A tyrosine on a helix, with a glutamate right beside it, marks this site on the Knr4/Smi1-like domain-containing protein from the Rhizobium/Agrobacterium group. Nearby loops supply a proline, glycines and a hydrophobic run of phenylalanine, valine and alanine.

Target sequence: MLGRLRHGYQLPGASLSEIEACEASISIILPEDYKAFLRISNGFNDEVGQGYLVLWSVAELAKADGYELFEFQVDRFLIGSNGGPTAYGIIGGSYISIPFVFAGAWSDEVRVLGRTFDEFTRAVEAGEGS

Starting minibinder, 70 residues in three helices: SIEAAIDRVVRKGIERGREFRARGEDPQAVLRELLERIDRHERYIDAGSRIGAEFARRLRARLREAFARL

Modelled complex:
Amino acid sequence: MLGRLRHGYQLPGASLSEIEACEASISIILPEDYKAFLRISNGFNDEVGQGYLVLWSVAELAKADGYELFEFQVDRFLIGSNGGPTAYGIIGGSYISIPFVFAGAWSDEVRVLGRTFDEFTRAVEAGEGS
Amino acid sequence: SIEAAIDRVVRKGIERGREFRARGEDPQAVLRELLERIDRHERYIDAGSRIGAEFARRLRARLREAFARL
Repeated sequence: MLGRLRHGYQLPGASLSEIEACEASISIILPEDYKAFLRISNGFNDEVGQGYLVLWSVAELAKADGYELFEFQVDRFLIGSNGGPTAYGIIGGSYISIPFVFAGAWSDEVRVLGRTFDEFTRAVEAGEGS
Repeated sequence: SIEAAIDRVVRKGIERGREFRARGEDPQAVLRELLERIDRHERYIDAGSRIGAEFARRLRARLREAFARL
């Protein structure tokens, strides 16, 4: 567990079979470092330094797949939020933020926060993408 | 902040509405699309966020007001 998340609200880890069922349900392969986190904690919901981090459980991910922005895209999906108007997601293996509501092309609104889960959570800790 | 997020959407929405008007298209189509996106956002917020109802309410009001003046 990354140190910046150890003191936050922790959840029981998801089993391998639960993660695989989620991937099958949404037809998306989750990044290995994110799955490693899900094995430790099946979601997250707490302050992280200057930011706030909600990561959805595997059950919540399956429900969230229907957001039209990323419909039918194998390399684009949402994984959580800042508890407010900002979504967090993964595009092309990179962790990103994007407003839930935007008035143009989604590609104009995306902010890359990191290429690994560690980089992503460090960016959130610094208040990026909030 | 919630307010900054609302301001950004309204500003970009109005820019888009003006582009529609300059092309002879109806700016109200932009408003309708944004209202539909807010409806979708509320579904996601209920799935993983607790601030969303106030954001959606304020954003709808701000958009309607701004487009009424466009």

All structures here, and every gain, loss or tie, were computed rather than measured.

At the start, the binder's second helix laid Arg37, Arg40, His41 and Tyr44 along the target, between its Tyr67 and Phe102. The first and third helices covered the target's Pro85 and Val101, and binder Lys12 paired with target Glu109. Mutations below always refer to the binder, and each variant was built on the current lead and compared with it.

With I2F and R40M, predicted binding was essentially unchanged. In the first helix, Phe2 settled against target Pro85, which isoleucine had only grazed. In the second, neutral Met40 gave up arginine's salt bridge to target Glu68. A gain may have offset a loss, and the starting design stayed the lead.

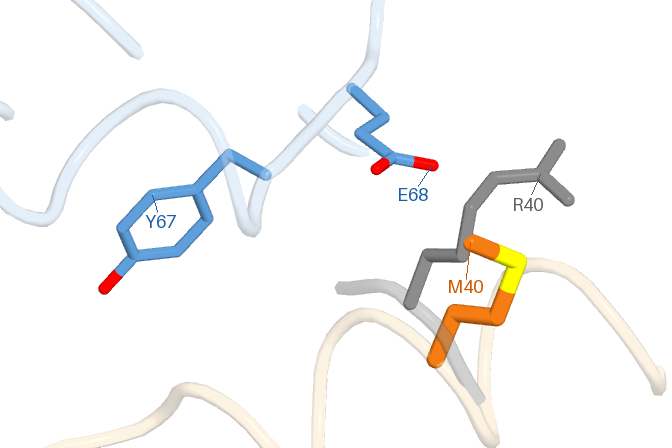
R40M beside target Tyr67 and Glu68, with the old side chain gray, the new one orange and target residues blue. Throughout, dashed lines are the polar contacts of just the one model drawn; some don't hold up in repeat predictions, and the text doesn't count them.

I45G with I51E ranked higher and became the current lead. Ile45, in the loop after the second helix, had made no lasting contact, whereas Gly45 formed a backbone hydrogen bond to target Tyr67. Glu51, in the third helix, lost isoleucine's packing on target Gly83. The pose shifted, bringing binder Arg16 onto target Ala103 and Gly104, and binder Leu34 onto Phe102. Glycine's flexibility may have allowed this, though neither mutation was tested alone.

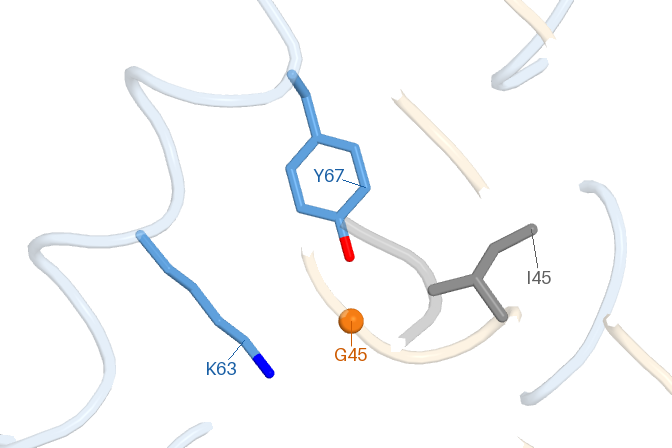
I45G with target Lys63 and Tyr67.

E33K and F55S left predicted affinity about where it was, and were not kept. Lys33 in the second helix just brushed target Phe102, while Ser55 in the third abandoned phenylalanine's contact with Pro85. Binder Arg37 gained a hydrogen bond to the target's Glu68 backbone, which may have compensated.

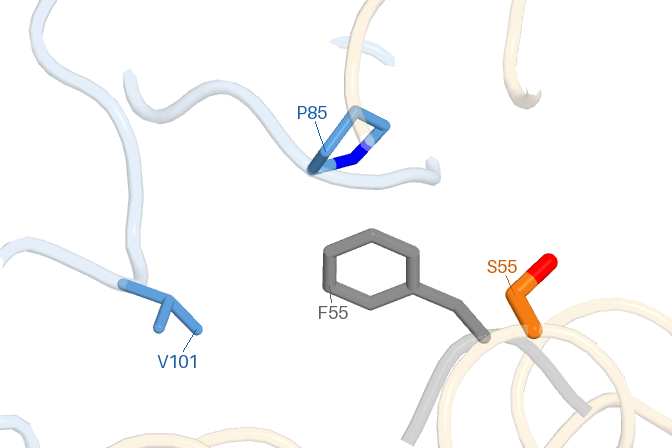
F55S with target Pro85 and Val101.

A4R was expected to help and was carried forward. Neither alanine nor arginine at this first-helix position made steady contact with the target, so the interface offered no explanation.

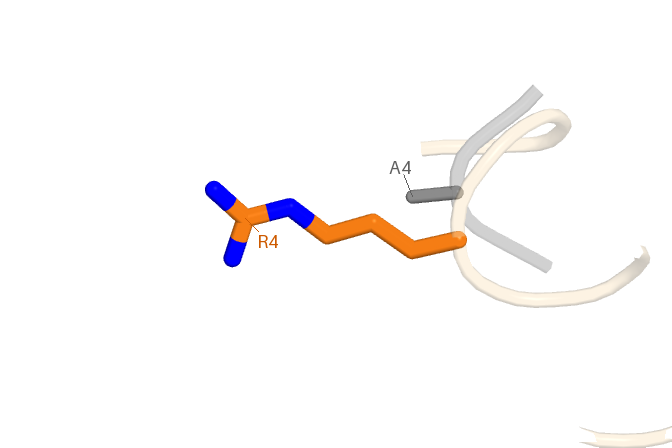
A4R, with no target residue close enough to be drawn.

Predicted binding was reduced by Y44K with D46E. Lys44, at the end of the second helix, still lay against target Gly66 and Tyr67 but lacked tyrosine's backbone hydrogen bond to Tyr67. In the loop, the longer Glu46 kept aspartate's bond to target Ser81 and also reached Trp56, Tyr67 and Phe100. Those additions came with losses elsewhere, including binder Lys12's salt bridge to Glu109.

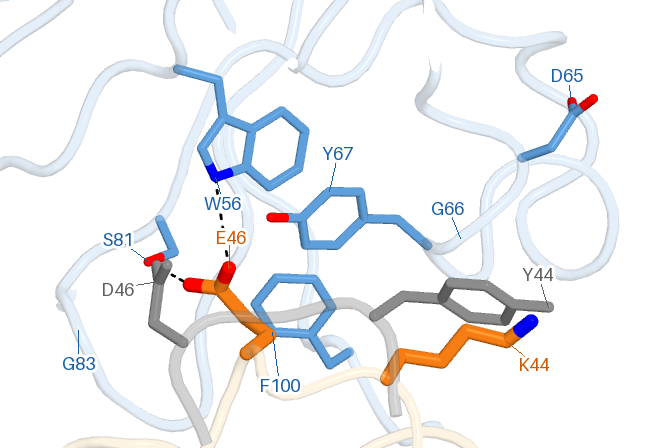
D46E and Y44K with target residues including Trp56, Tyr67, Ser81 and Phe100.

V9I plus R40K ranked lower. Ile9 in the first helix packed on target Val101 just as valine had. Lys40 preserved the salt bridge to target Glu68 and the contact with Tyr67, but no longer packed against Glu68. Arginine's broad, flat tip may have fitted better, although the extra bulk at position 9 could also have mattered.

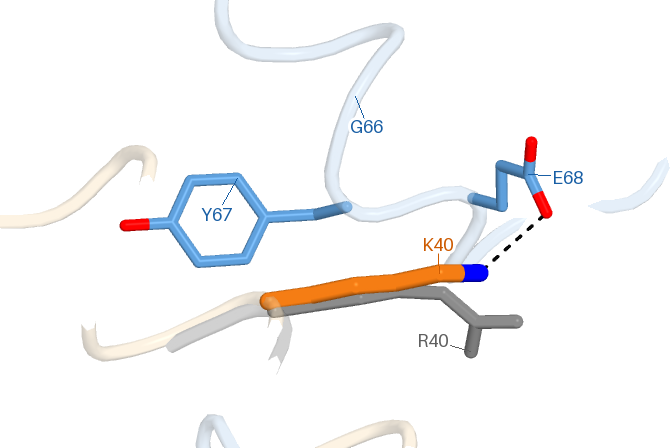
R40K with target Gly66, Tyr67 and Glu68.

Predicted affinity increased with K12R and H41F, and this pair joined the current lead. Arg12 maintained the salt bridge to target Glu109. His41 had hydrogen-bonded to the target's Gly84 backbone and packed on Phe100, whereas Phe41 packed on both. A nonpolar ring plausibly suited a spot between an aromatic side chain and a glycine, which leaves its backbone open to close approach. The credit could not be divided between the mutations.

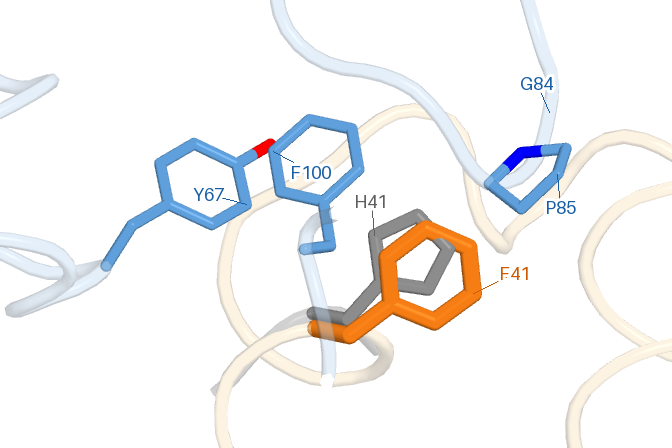
H41F with target Tyr67, Gly84, Pro85 and Phe100.

R40K combined with Y44F was expected to hurt. In the current lead, Arg40 packed on target Tyr67 and Glu68, hydrogen-bonded to the Tyr67 backbone and formed a salt bridge with Glu68. Lysine retained only the salt bridge. Phe44, lacking tyrosine's hydroxyl, stayed on Tyr67 but left Gly66.

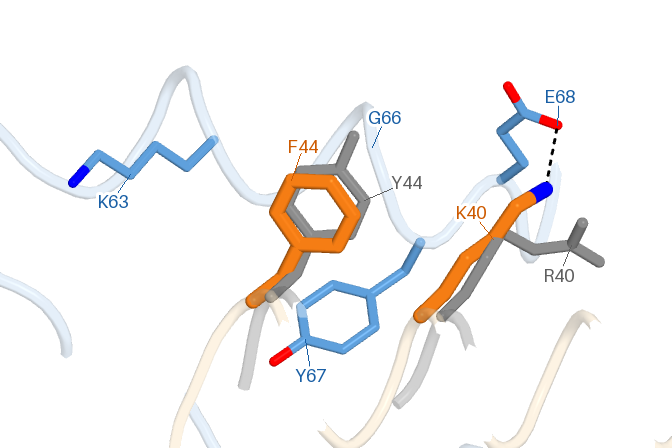
Y44F and R40K with target Lys63, Gly66, Tyr67 and Glu68.

R40F on its own sharply reduced predicted binding. The ring still packed on target Tyr67 but could supply neither the salt bridge nor the hydrogen bond. Along the same helix, Leu34 lost target Phe102 and Arg37 lost its bond to Glu68. This suggested that Arg40's polar contacts helped seat the helix in this lead, even though methionine had been tolerated alongside I2F in the starting pose.

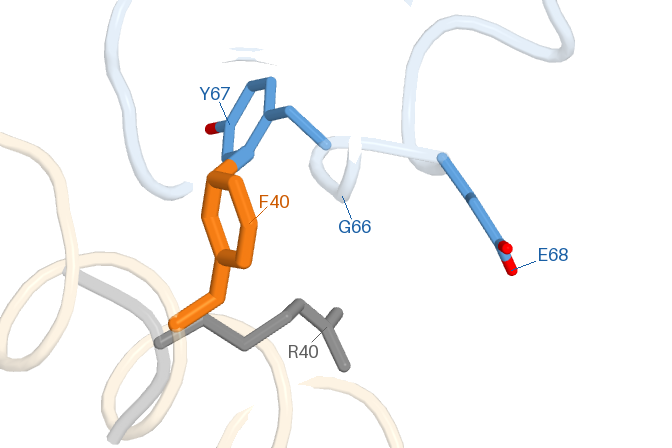
R40F with target Gly66, Tyr67 and Glu68.

The variant carrying F41M and D46I ranked far lower. Met41 held on to target Phe100 but not Gly84, and Ile46 traded aspartate's hydrogen bond to target Ser81 for packing on Gly84. Binder Tyr44 also lost its backbone bond to Tyr67. Losing a flat ring and a polar anchor together probably loosened this end of the second helix.

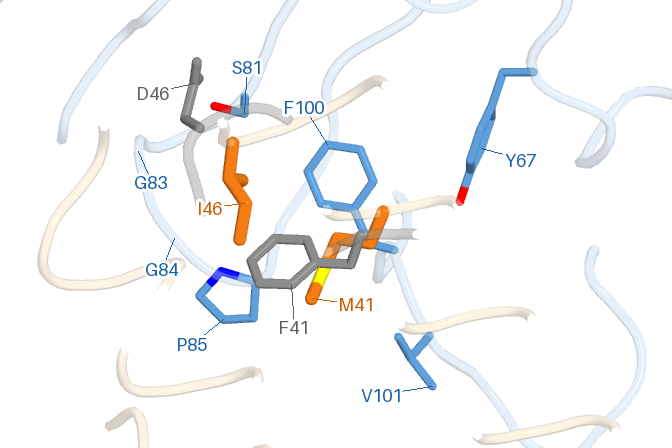
F41M and D46I with target residues including Ser81, Gly84 and Phe100.

For R37H with F41L, predicted affinity decreased. Arg37 had hydrogen-bonded to the backbones of target Glu68 and Phe102, linking the two sides of the site. The shorter His37 bonded to Phe100 and Phe102 instead and added packing on Leu69. Leu41, like methionine, touched target Phe100 without covering Gly84. Either loss could have been responsible.

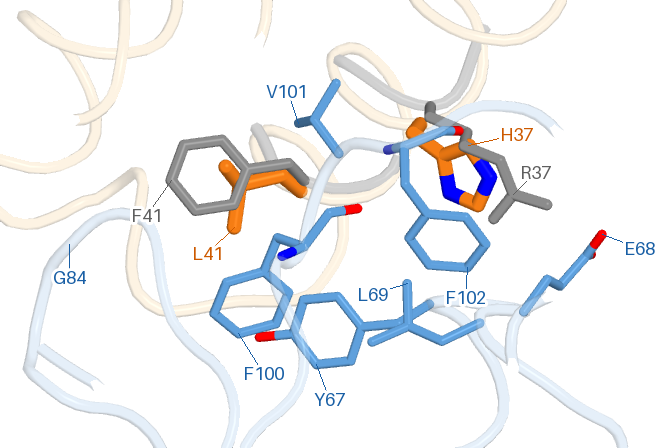
R37H and F41L with target residues including Glu68, Gly84, Phe100 and Phe102.

R8K and F41Q together were expected to hurt a great deal. Lys8 in the first helix gained a salt bridge to target Glu109, where arginine had made no stable contact. Gln41 put a polar amide against target Phe100 and lost Gly84, while binder Ala5 and Leu34 came off Pro85 and Phe102. The new charge pair apparently could not make up for the poorer packing.

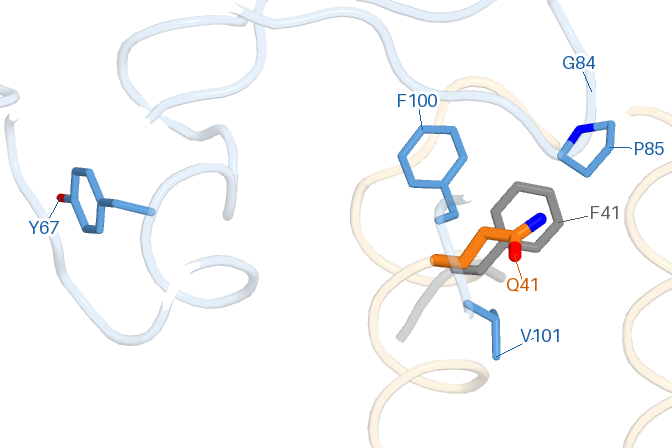
F41Q with target Tyr67, Gly84, Pro85, Phe100 and Val101.

Pairing R12M with R40K reduced predicted binding. Uncharged Met12 lost the salt bridge and only skimmed target Ala103 and Glu109. Lys40 again kept its pairing with target Glu68 while losing Tyr67. Lysine at 40 had now fared worse with three different partners, which hinted that charge alone was insufficient there.

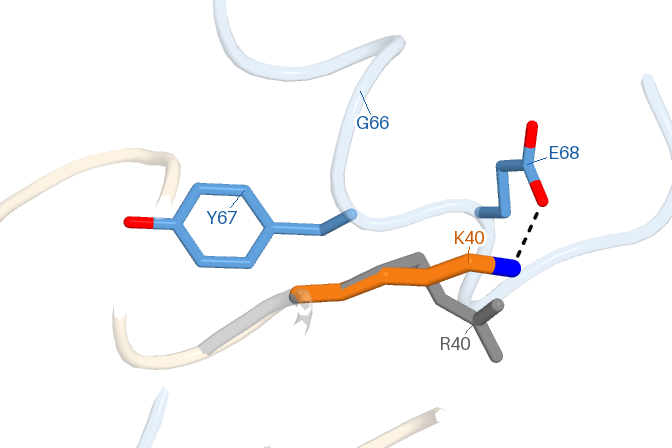
R40K with target Gly66, Tyr67 and Glu68.

A large drop in predicted affinity followed Y44F with G45Y. Gly45 had only lightly touched target Tyr67 in this lead, whereas Tyr45 packed on Trp56, Ser81 and Phe100 and hydrogen-bonded to Ser81. However, Phe44 lacked the backbone bond to Tyr67, and binder Leu34 and Arg37 lost contacts with Phe102, Glu68 and Val101. The bulky loop residue may have levered the second helix out of place.

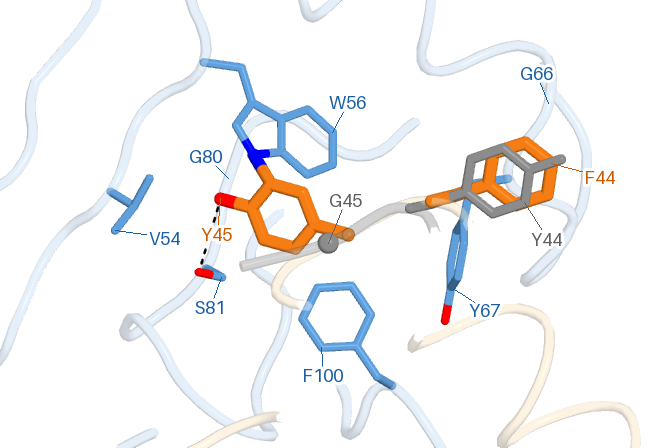
G45Y and Y44F with target residues including Trp56, Tyr67, Ser81 and Phe100.

R16K with R37G ranked lower. Lys16 in the first helix exchanged packing on target Ala103 for salt bridges to Asp108 and Glu109. Gly37, with no side chain, lost arginine's hydrogen bonds and most of its packing, and binder Arg40's salt bridge to Glu68 went too. Glycine also tends to destabilize a helix, which may have added to the cost.

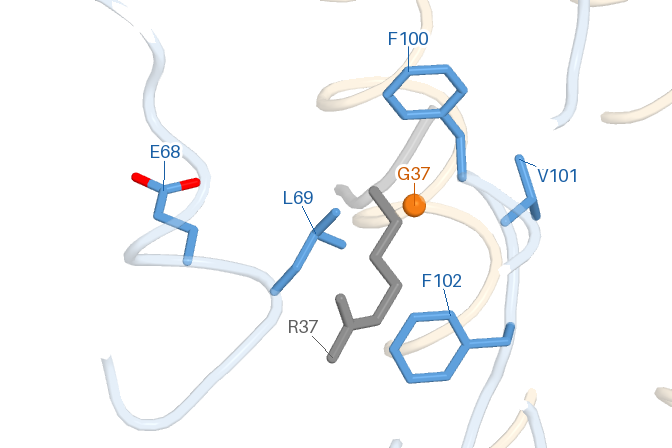
R37G with target Glu68, Leu69, Phe100, Val101 and Phe102.

Predicted binding fell steeply with R12A and I38E. Ala12 could not reach target Glu109. In the second helix, Ile38 had packed on target Val101, which Glu38 scarcely touched. Placing a carboxylate at a hydrophobic contact was probably costly, though the lost salt bridge may have contributed.

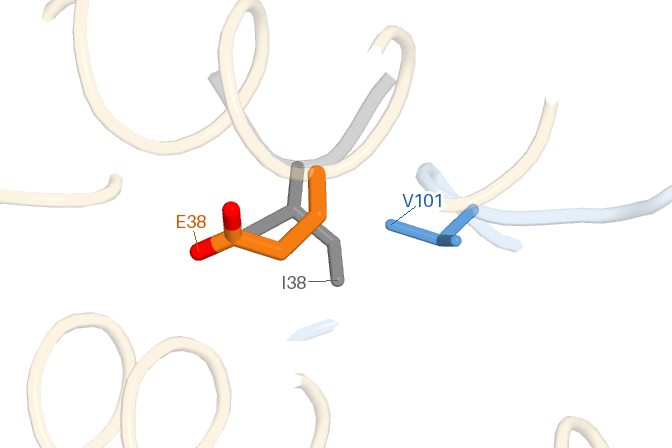
I38E with target Val101.

R12K plus F41W was expected to hurt. Lys12 still paired with target Glu109, and Trp41 kept Gly84 and Phe100 while adding Tyr67. The contacts did not explain the decline. Tryptophan may have been too large, or arginine may have been the better partner for Glu109.

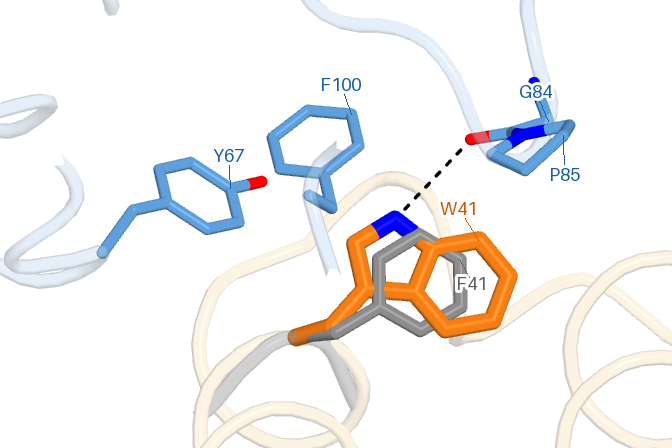
F41W with target Tyr67, Gly84, Pro85 and Phe100.

F55L alone ranked far lower. Leucine still packed on target Pro85, although binder Leu34 lost Phe102. Aromatic rings stack well on proline, but serine here had been tolerated alongside E33K in an earlier lead. The penalty may therefore have been specific to leucine or to this lead, and the contacts did not settle it.

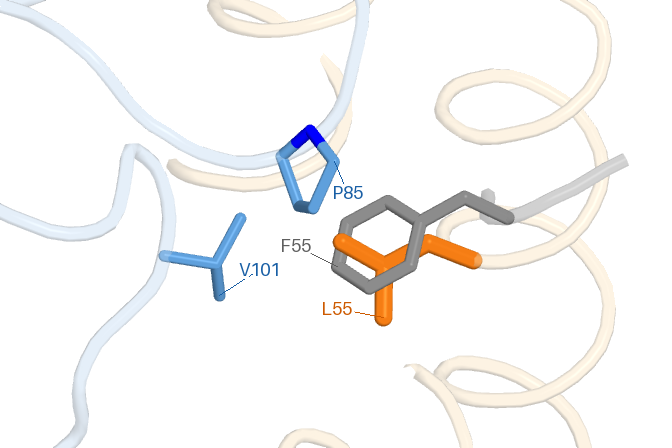
F55L with target Pro85 and Val101.

R8H with R12N left predicted binding roughly unchanged, so the current lead stood. His8 and Asn12 both hydrogen-bonded to target Glu109, replacing Arg12's salt bridge. Neutral donors apparently served that glutamate about as well as a positive charge.

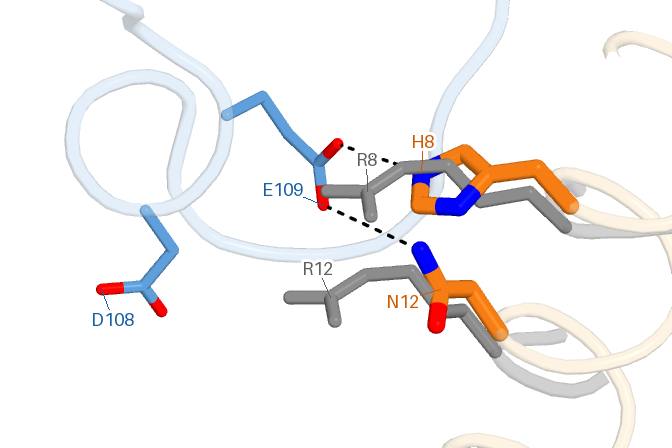
R12N and R8H with target Asp108 and Glu109.

The best design carried A4R, K12R, H41F, I45G and I51E. It ranked far higher than the start, and its interface was predicted with confidence.

Final sequence: SIERAIDRVVRRGIERGREFRARGEDPQAVLRELLERIDRFERYGDAGSREGAEFARRLRARLREAFARL

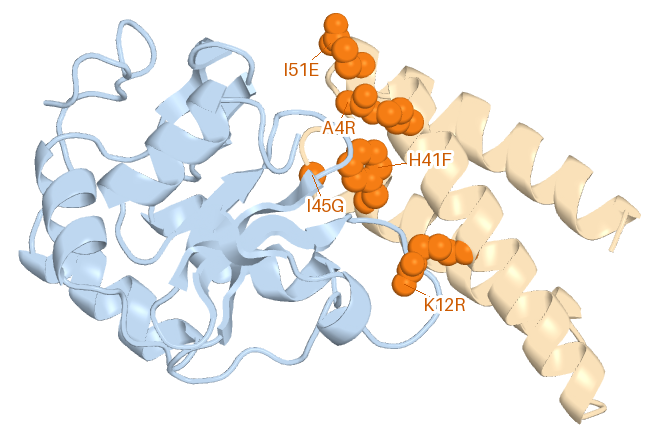
The whole final complex, with the target pale blue, the binder pale orange and side chains that differ from the start as orange spheres.

Taken together, the predictions favored a binder whose second helix spanned the site. They preferred arginine at binder position 37 to link the target's Glu68 and Phe102 backbones, arginine at 40 to engage Tyr67 and Glu68, phenylalanine at 41 over Gly84 and Phe100, and tyrosine at 44 against Gly66 and Tyr67. Around these, the best model had hydrophobic Leu34 and Ile38 on the target's Val101 to Ala103 stretch, Phe55 on Pro85, a small Gly45 in the loop and Asp46 bonded to Ser81. Target Glu109 accepted either a salt bridge or neutral hydrogen bonds from the first helix.

The clearest things to avoid in this lead were phenylalanine at 40 and leucine at 55, each tested alone. Paired mutations also argued against lysine at 40, an acid facing Val101, a bulky residue at 45 and replacing the phenylalanine at 41. New contacts seldom improved predicted binding when the second helix lost its existing ones.